# Fitting a minibinder to truncated TetR

A tryptophan stands at one edge of this site, offering its broad ring to an approaching helix. Beyond it runs a largely helical surface of aromatic and aliphatic side chains, bordered by charges. The target is a truncated TetR from Pseudomonadota, and the binder is a 71-residue miniprotein with three helices.

Target sequence: MAKLDKEQVIDNALILLNEVGIEGLTTRKLAQKIGVEQPTLYWHVKNKRALLDALAETILQKHHHHVLPLPNETWQDFLRNNAKSFRQALLMYRDGGKIHAGTRPSESQFETSEQQLQFLCDAGFSLSQAVYALSSIAHFTLIHTNI

Starting binder: MKSKFSKKEIRKLLIKVREELKKARSLKELKKYLKKAFKKYSKRGKEFSELVDEFIELIEFLLEDYEEEEE

Folding the sequences together gives this model.
Amino acid sequence: MAKLDKEQVIDNALILLNEVGIEGLTTRKLAQKIGVEQPTLYWHVKNKRALLDALAETILQKHHHHVLPLPNETWQDFLRNNAKSFRQALLMYRDGGKIHAGTRPSESQFETSEQQLQFLCDAGFSLSQAVYALSSIAHFTLIHTNI
Amino acid sequence: MKSKFSKKEIRKLLIKVREELKKARSLKELKKYLKKAFKKYSKRGKEFSELVDEFIELIEFLLEDYEEEEE
């Protein structure tokens, strides 16, 4: 018998997301798609919010590759390339931008943000300026993705 | 990262700014908000006019890139 692990749960949830969108995505439908009982699924995913948080993190981990600056990259090029990379990841799945907008950052995403902030501060931004720069590009990209 | 702020303070600031930016529903509103925010925080960073102009230009490049990729 194939063992159900979290990676399989998430991969099936991404397929289901494309079929039904964020509004139609439920843990009950996911259990049905995988062919397991709901208690078995609850071992991996406690509720829809936990599922959406996991999907948001996985989408970025799979598809958002330009998260940190390349050697000798200017802050302008980094912000542009980071934003395009972020948008590409959000467009991989139906409602990807809506899922991201509704979820909380993971510890990994927070740690990445700290490194991005340090890079901008090294380029001359104050911390507050760096936070506004990163956050506004992400927000602008989300607005442009949620059509 | 500068040791002036703890990781907890950085996280709080990131969350605060994310919530503030959600009020901007269009590029026009975002530009207005950013001009005010960058002016408010310019004293220890890059010169206000240089930073604002460069950042607005970057956002406009992103808009062009996004529209070209959709077509």
């Amino acid at each position: 018998m194939a063992k159900l692990d979290k990676e399989q749960v998430i991969d099936n949830a991404l397929i289901l997301l494309n079929e039904v969108g964020i509004e139609g995505l439920t843990t009950r439908k996911l259990a049905q798609k995988i062919g397991v009982e709901q208690p078995t699924l609850y071992w991996h995913v406690k509720n829809k919010r936990a599922l959406l948080d996991a999907l948001a993190e996985t989408i970025l981990q799979k598809h958002h590759h330009h998260v940190l600056p390349l050697p000798n990259e200017t802050w302008q090029d980094f912000l542009r390339n980071n934003a395009k990379s972020f948008r590409q990841a959000l467009l991989m799945y139906r409602d990807g931008g809506k899922i991201h907008a509704g979820t909380r950052p993971s510890e990994s995403q927070f740690e990445t943000s700290e490194q991005q902030l340090q890079f901008l501060c090294d380029a001359g931004f104050s911390l507050s300026q760096a936070v506004y720069a990163l956050s506004s590009i992400a927000h602008f990209t989300l607005i442009h993705t949620n059509i | 990262m500068k040791s002036k702020f703890s990781k907890k303070e950085i996280r709080k600031l990131l969350i605060k700014v994310r919530e503030e930016l959600k009020k901007a529903r269009s590029l026009k509103e975002l530009k207005k908000y950013l001009k005010k925010a960058f002016k408010k925080y310019s004293k220890r960073g890059k010169e206000f006019s240089e930073l604002v102009d460069e950042f607005i230009e970057l956002i406009e490049f992103l808009l062009e890139d996004y529209e070209e990729e959709e077509e």

Every structure and binding effect described here is a computational prediction, not a measurement. Each candidate is compared with the parent sequence, meaning the best design so far. Swaps are always in the binder.

## The aromatic face and the helices that cover it

The first candidate combines Y41F and Y66R, which, per the model, probably leave recognition of the target intact. The binder's Y66 had lain against target R87, F140 and H144 and hydrogen-bonded to T141. Arginine rests on target I147 instead, F41 has no steady partner, and the pose shifts. New contacts from helix 1 may offset the losses. Neither swap is kept.

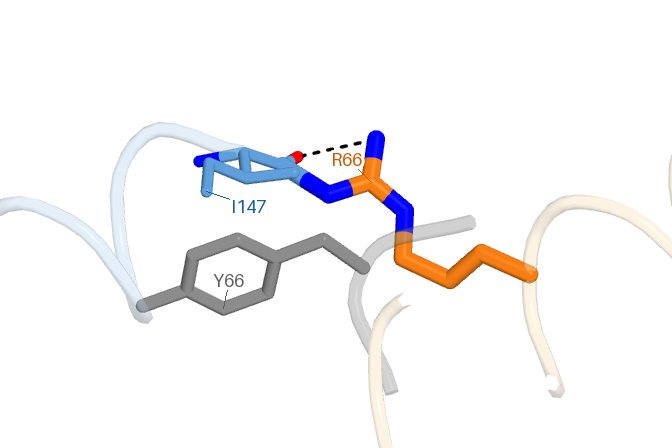
Y66R beside target I147, with the old binder laid onto the new pose; close-ups show the old side chain in gray, the new in orange and target residues in blue. Here and below, any dashes link polar atoms that lie close in one sampled model; the discussion ignores those that don't recur across predictions.

The L30M and L51G variant is predicted to associate less readily than the parent sequence. Binder position 30 moves from target F140 to H139, while glycine gives up the leucine's grip on target W75 and F125. Glycine also tends to destabilize helices, so it is a plausible culprit, though not an isolated one.

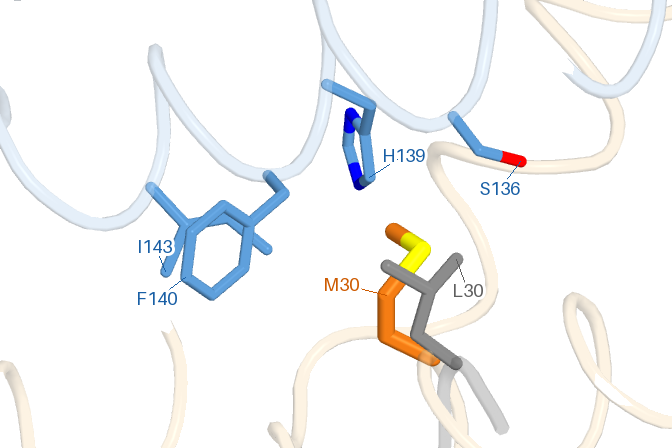
L30M among target S136, H139, F140 and I143.

After K22Y and L62Y, the binder is expected to hold on far more loosely. The model cannot place it with confidence, so there are no new contacts to interpret. The binder's K22 only grazed the target, but L62 nestled against target R80, A83 and F140, where a tyrosine may be too bulky.

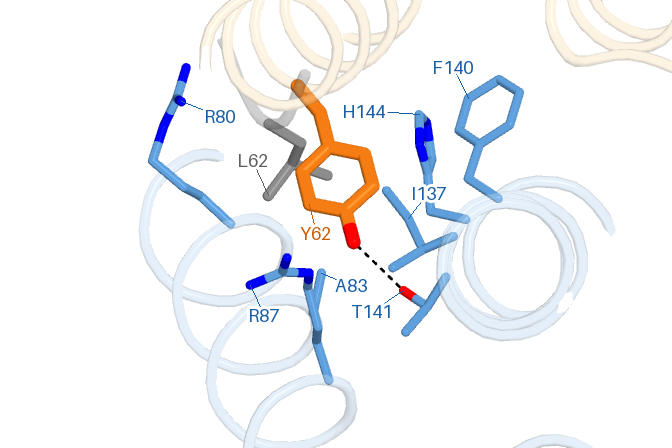
L62Y with target R80, A83, R87, I137, F140, T141 and H144.

Per the model, Y41F with F55V probably enhances recognition. In helix 3, F55 had reached target L79, A133, S136 and I137. The smaller valine keeps A133 and meets W75 and F125, while binder I59 picks up target I137. F41 retains only target S128. Since Y41F brought no gain alongside Y66R, better seating of helix 3 is a reasonable guess. Both swaps enter the parent sequence.

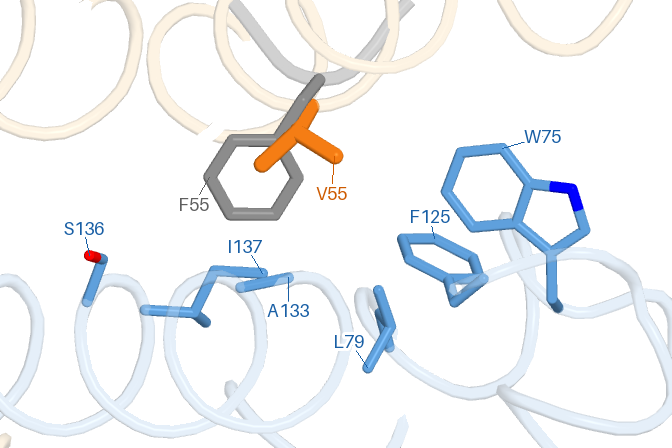
F55V with target W75, L79, F125, A133, S136 and I137.

## The chain ends and helix 3

With Y66H and E70Y, the binder is predicted to associate much less readily. Neither new residue finds a steady partner. Y66's packing and its hydrogen bond to target T141 disappear, as do salt bridges from binder D65, E69 and E70 to target K84 and R87. The helix end appears to let go, although the earlier Y66R candidate shows that losing this tyrosine is not always so costly.

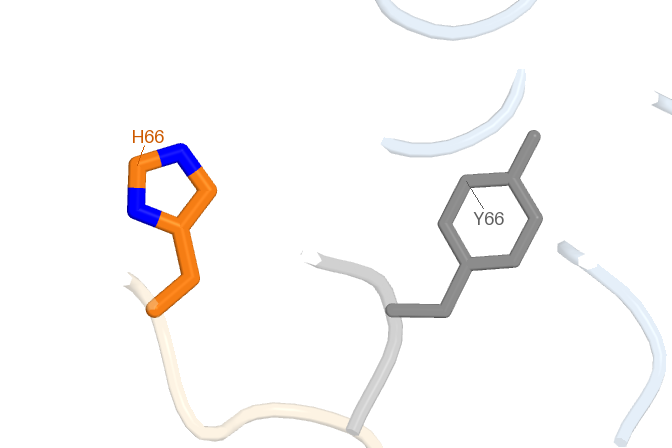
Y66H, with the old binder laid onto the new pose and no target residue near enough to draw.

After F5T and E70N, the modelled hold is looser. Threonine still touches target L127, but offers less hydrophobic surface than phenylalanine. Asparagine trades the salt bridge with target R87 for a hydrogen bond. Both contacts survive in what may be weaker forms.

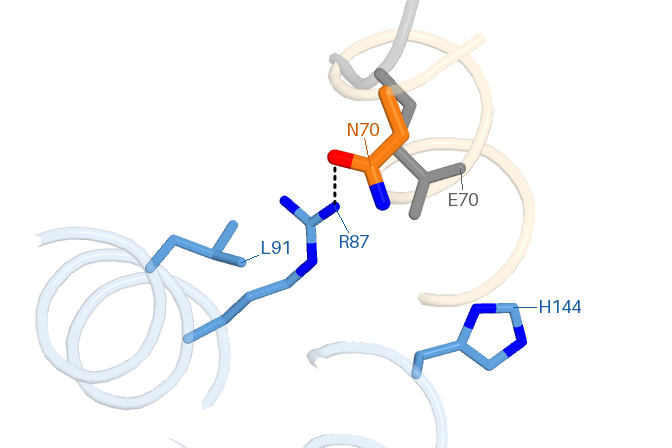
E70N near target R87, L91 and H144.

L13N and I59Y probably impair recognition severely, per the model. Binder position 13 turns polar and loses target L127. Y59 leaves target I137 and F140 for R87, T141 and H144, the patch Y66 occupies in the parent sequence, and the pose shifts. Its new hydrogen bonds apparently cannot make up for the disturbed packing.

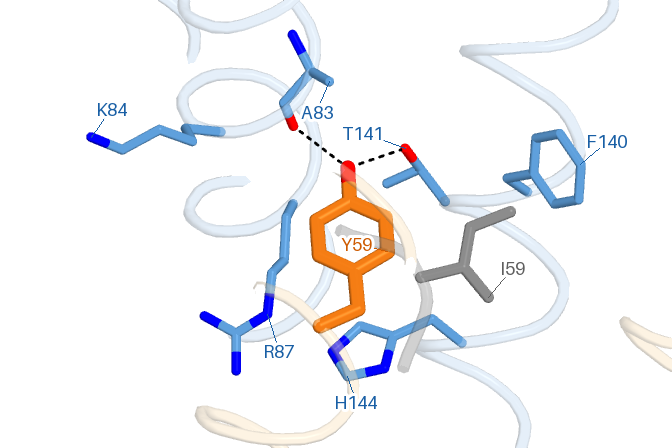
I59Y with target A83, K84, R87, F140, T141 and H144, the old binder laid onto the new pose.

The K2P and I59L variant is predicted to associate more readily. Proline settles against target Q118, which lysine only brushed. Leucine keeps the isoleucine's partners, target I137 and F140, and binder L21 regains target S136. Leucine is the same size as isoleucine but favors helices more, which may help. Both swaps are carried forward.

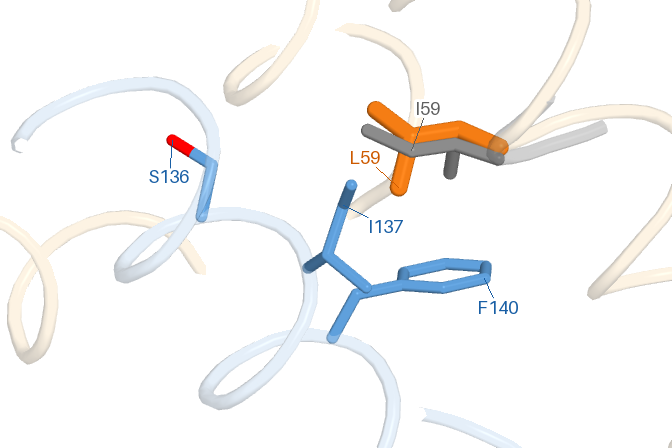
I59L beside target S136, I137 and F140.

## Around target W75 and along helix 1

After E54Y and L62F, the binder is expected to hold on much more loosely. E54 had packed against target W75 and hydrogen-bonded to Q76. Tyrosine adds L79 and bonds to the Q76 backbone. F62 keeps target A83 and trades R80 for F140, while binder L21, L34 and F38 all lose contacts. The larger rings may improve their local reach at the expense of the overall fit.

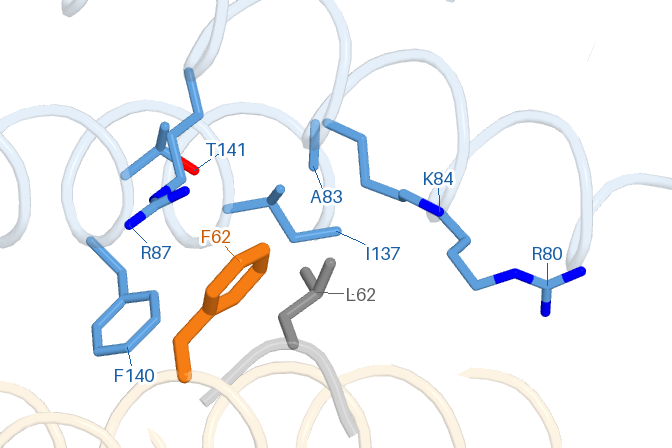
L62F with target R80, A83, K84, R87, I137, F140 and T141.

Per the model, V17A with E54Y probably impairs recognition badly, and no reliable pose emerges. The binder's V17 had covered target V131 and Y132. Alanine could leave a gap there, but the contribution of each swap is unknown.

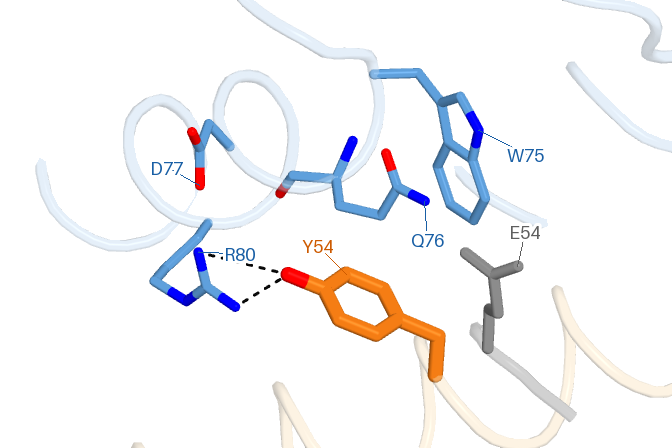
E54Y near target W75, Q76, D77 and R80.

The L14Q and E54Y variant is predicted to associate less readily. Glutamine keeps the leucine's neighbors, target F110, L117 and V131, and adds a hydrogen bond to S113. That may be poor compensation for placing an amide among greasy side chains. Y54 again reaches target L79, and binder L21 and L34 again lose contacts, suggesting that the tyrosine disturbs distant packing.

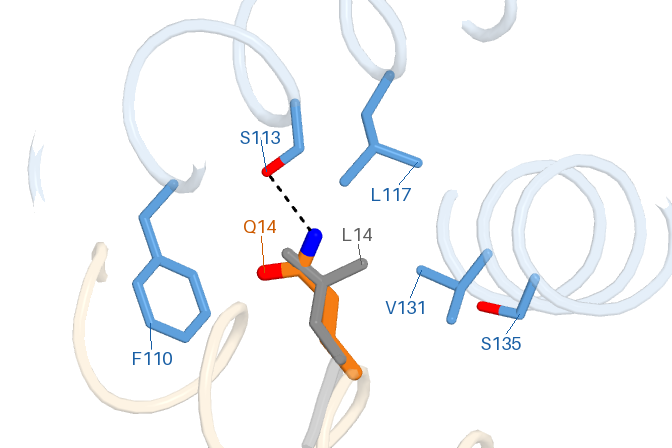
L14Q among target F110, S113, L117, V131 and S135.

## Helix 2 and the edges of the interface

After R44E and V52F, the modelled hold is tighter. Neither position touches the target steadily, before or after, so direct contacts do not explain the gain. Elsewhere, binder M1, E20 and E70 pick up packing against target Q118, Y132 and I147, respectively. An effect through the binder's own fold is possible. Both swaps join the parent sequence.

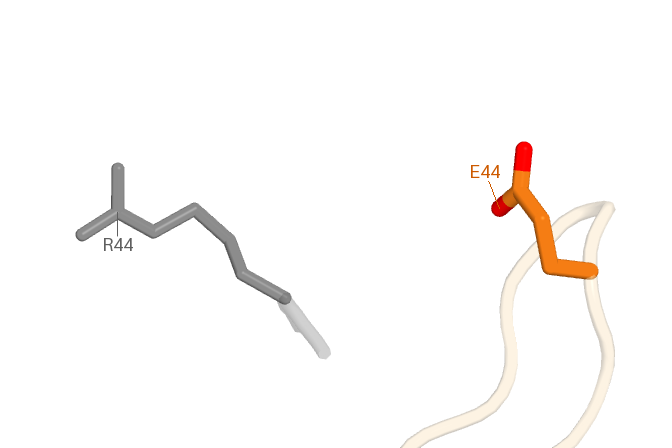
R44E, with the old binder laid onto the new pose and no target residue within drawing range.

L30V with E54Y probably impairs recognition, per the model. The binder's L30 lay against target S136 and F140, but the shorter valine hardly reaches the surface. Y54 makes its familiar contacts with target W75, Q76 and L79, while binder E20 loses its hydrogen bond to target Y132. Either swap could be responsible.

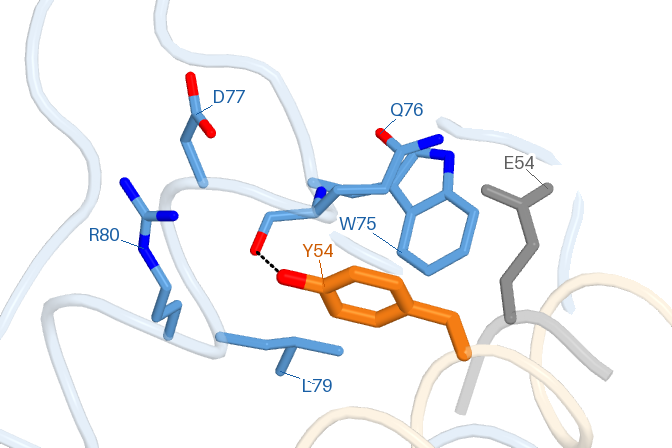
E54Y beside target W75, Q76, D77, L79 and R80.

The L51R and E70Q variant is predicted to associate about as readily as the parent sequence. Arginine preserves the packing on target W75 and F125, presumably through its long aliphatic stem, and hydrogen-bonds to the backbone of G124. Glutamine slips off target I147. The effects may be small or may cancel, and neither swap is kept.

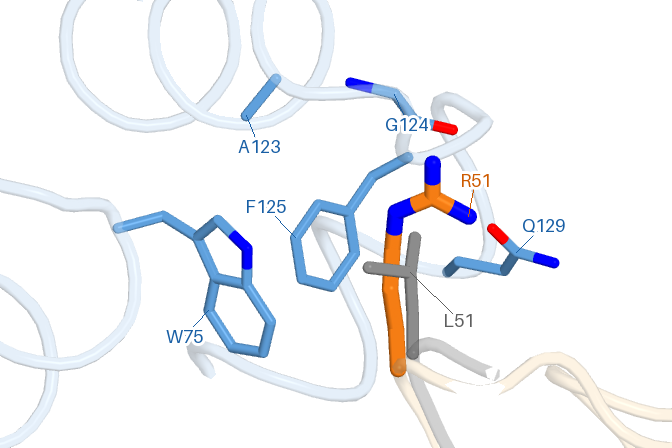
L51R with target W75, A123, G124, F125 and Q129.

After R18G and L34A, the expected hold is far looser. The binder's R18 had rested on target P105, and L34 on target Y132 and S136. Glycine has no steady contact and alanine only skims S136. Other binder residues pick up Y132, but apparently cannot replace the missing bulk.

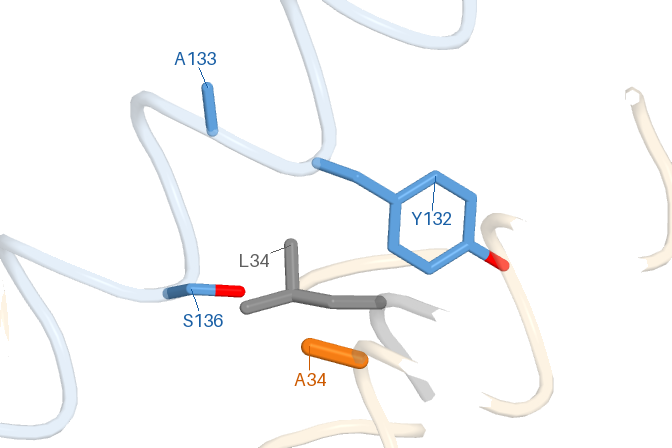
L34A near target Y132, A133 and S136.

Per the model, R18V and L62Q probably impair recognition sharply. Valine loses target P105. Glutamine touches target A83 and F140, but brings a polar group to a largely nonpolar spot. Bulky rings and an amide at position 62 have each accompanied large predicted losses, suggesting that both size and hydrophobicity matter.

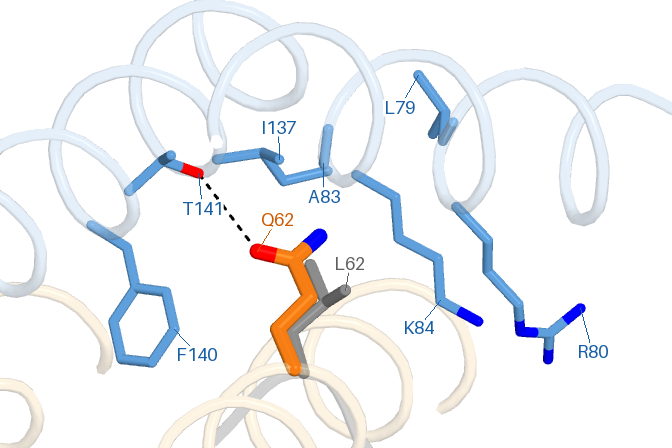
L62Q with target L79, R80, A83, K84, I137, F140 and T141.

The F52M and E70K variant is predicted to associate less readily. Like phenylalanine, M52 has no steady target contact. K70 loses target I147 and puts a positive charge near R87. Repulsion could explain why this pair fares worse than the one containing neutral Q70, but so could a change in the binder's internal packing.

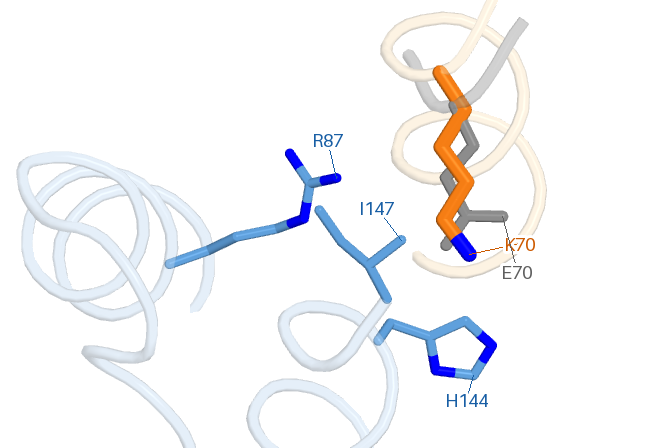
E70K near target R87, H144 and I147.

After R18A and A37S, the modelled hold is looser. Binder position 18 again loses target P105, as it has with every shorter replacement. Serine still meets target Y132, though its hydroxyl may suit the ring less well than alanine's methyl group does.

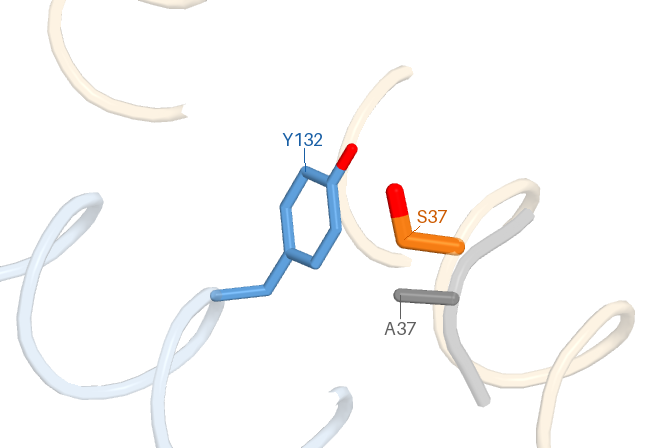
A37S beside target Y132.

A37L with E54Q probably impairs recognition, per the model. Leucine stays on target Y132, and glutamine keeps the contacts with target W75 and Q76. However, binder E20 and L34 lose their packing on Y132, hinting that the larger leucine crowds them out. Removing the charge at position 54 may also matter.

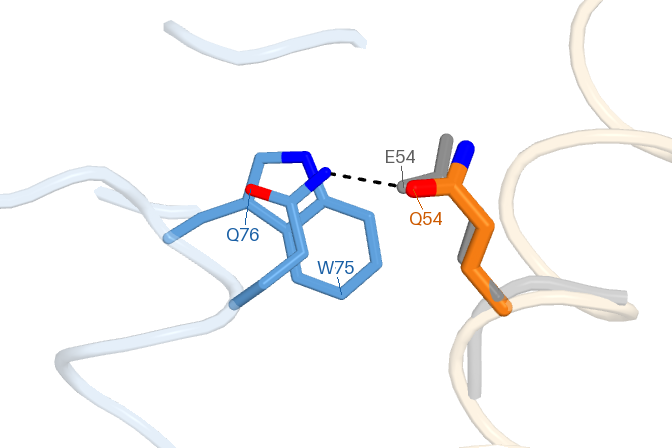
E54Q beside target W75 and Q76.

## The whole interface

The best design carries K2P, Y41F, R44E, V52F, F55V and I59L. It is predicted to bind far better than the starting sequence, with a confidently modelled interface.

Final binder: MPSKFSKKEIRKLLIKVREELKKARSLKELKKYLKKAFKKFSKEGKEFSELFDEVIELLEFLLEDYEEEEE

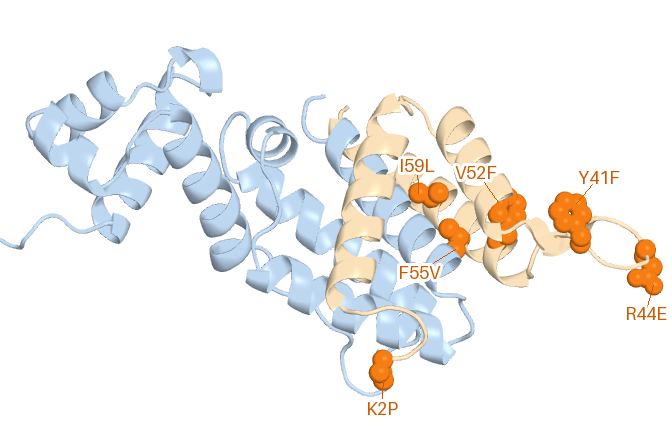
The final complex, with the target in pale blue, the binder in pale orange and side chains that differ from the start as orange spheres.

Because the swaps come in pairs, single-position preferences remain inferences. The predictions favor a broad hydrophobic face built largely from medium-sized aliphatic side chains. Binder L13, L14 and V17 cover the patch formed by target F110, L117, L127 and V131. L30 and L34 lie across target S136, reaching F140 and Y132, where a small A37 fits alongside. On helix 3, the favored set is V55 by target W75 and F125, L59 against I137 and F140, and L62 at A83. Position 51 appears to need enough length to cover W75 and F125, from either leucine or arginine.

Around the rim, the predictions favor keeping binder R11 near target E107 and E114, a long R18 reaching P105, and E54 beside W75 and Q76. At the end of helix 3, they favor Y66 against target F140 and T141, with acidic residues facing K84 and R87.

They argue against large rings at binder positions 54, 59 and 62, polar groups within the hydrophobic face, and trimming the side chains at 17, 18, 30, 34 or 51. An extra hydrogen bond is no guarantee of better predicted binding, and positions off the interface, such as 44 and 52, deserve attention too.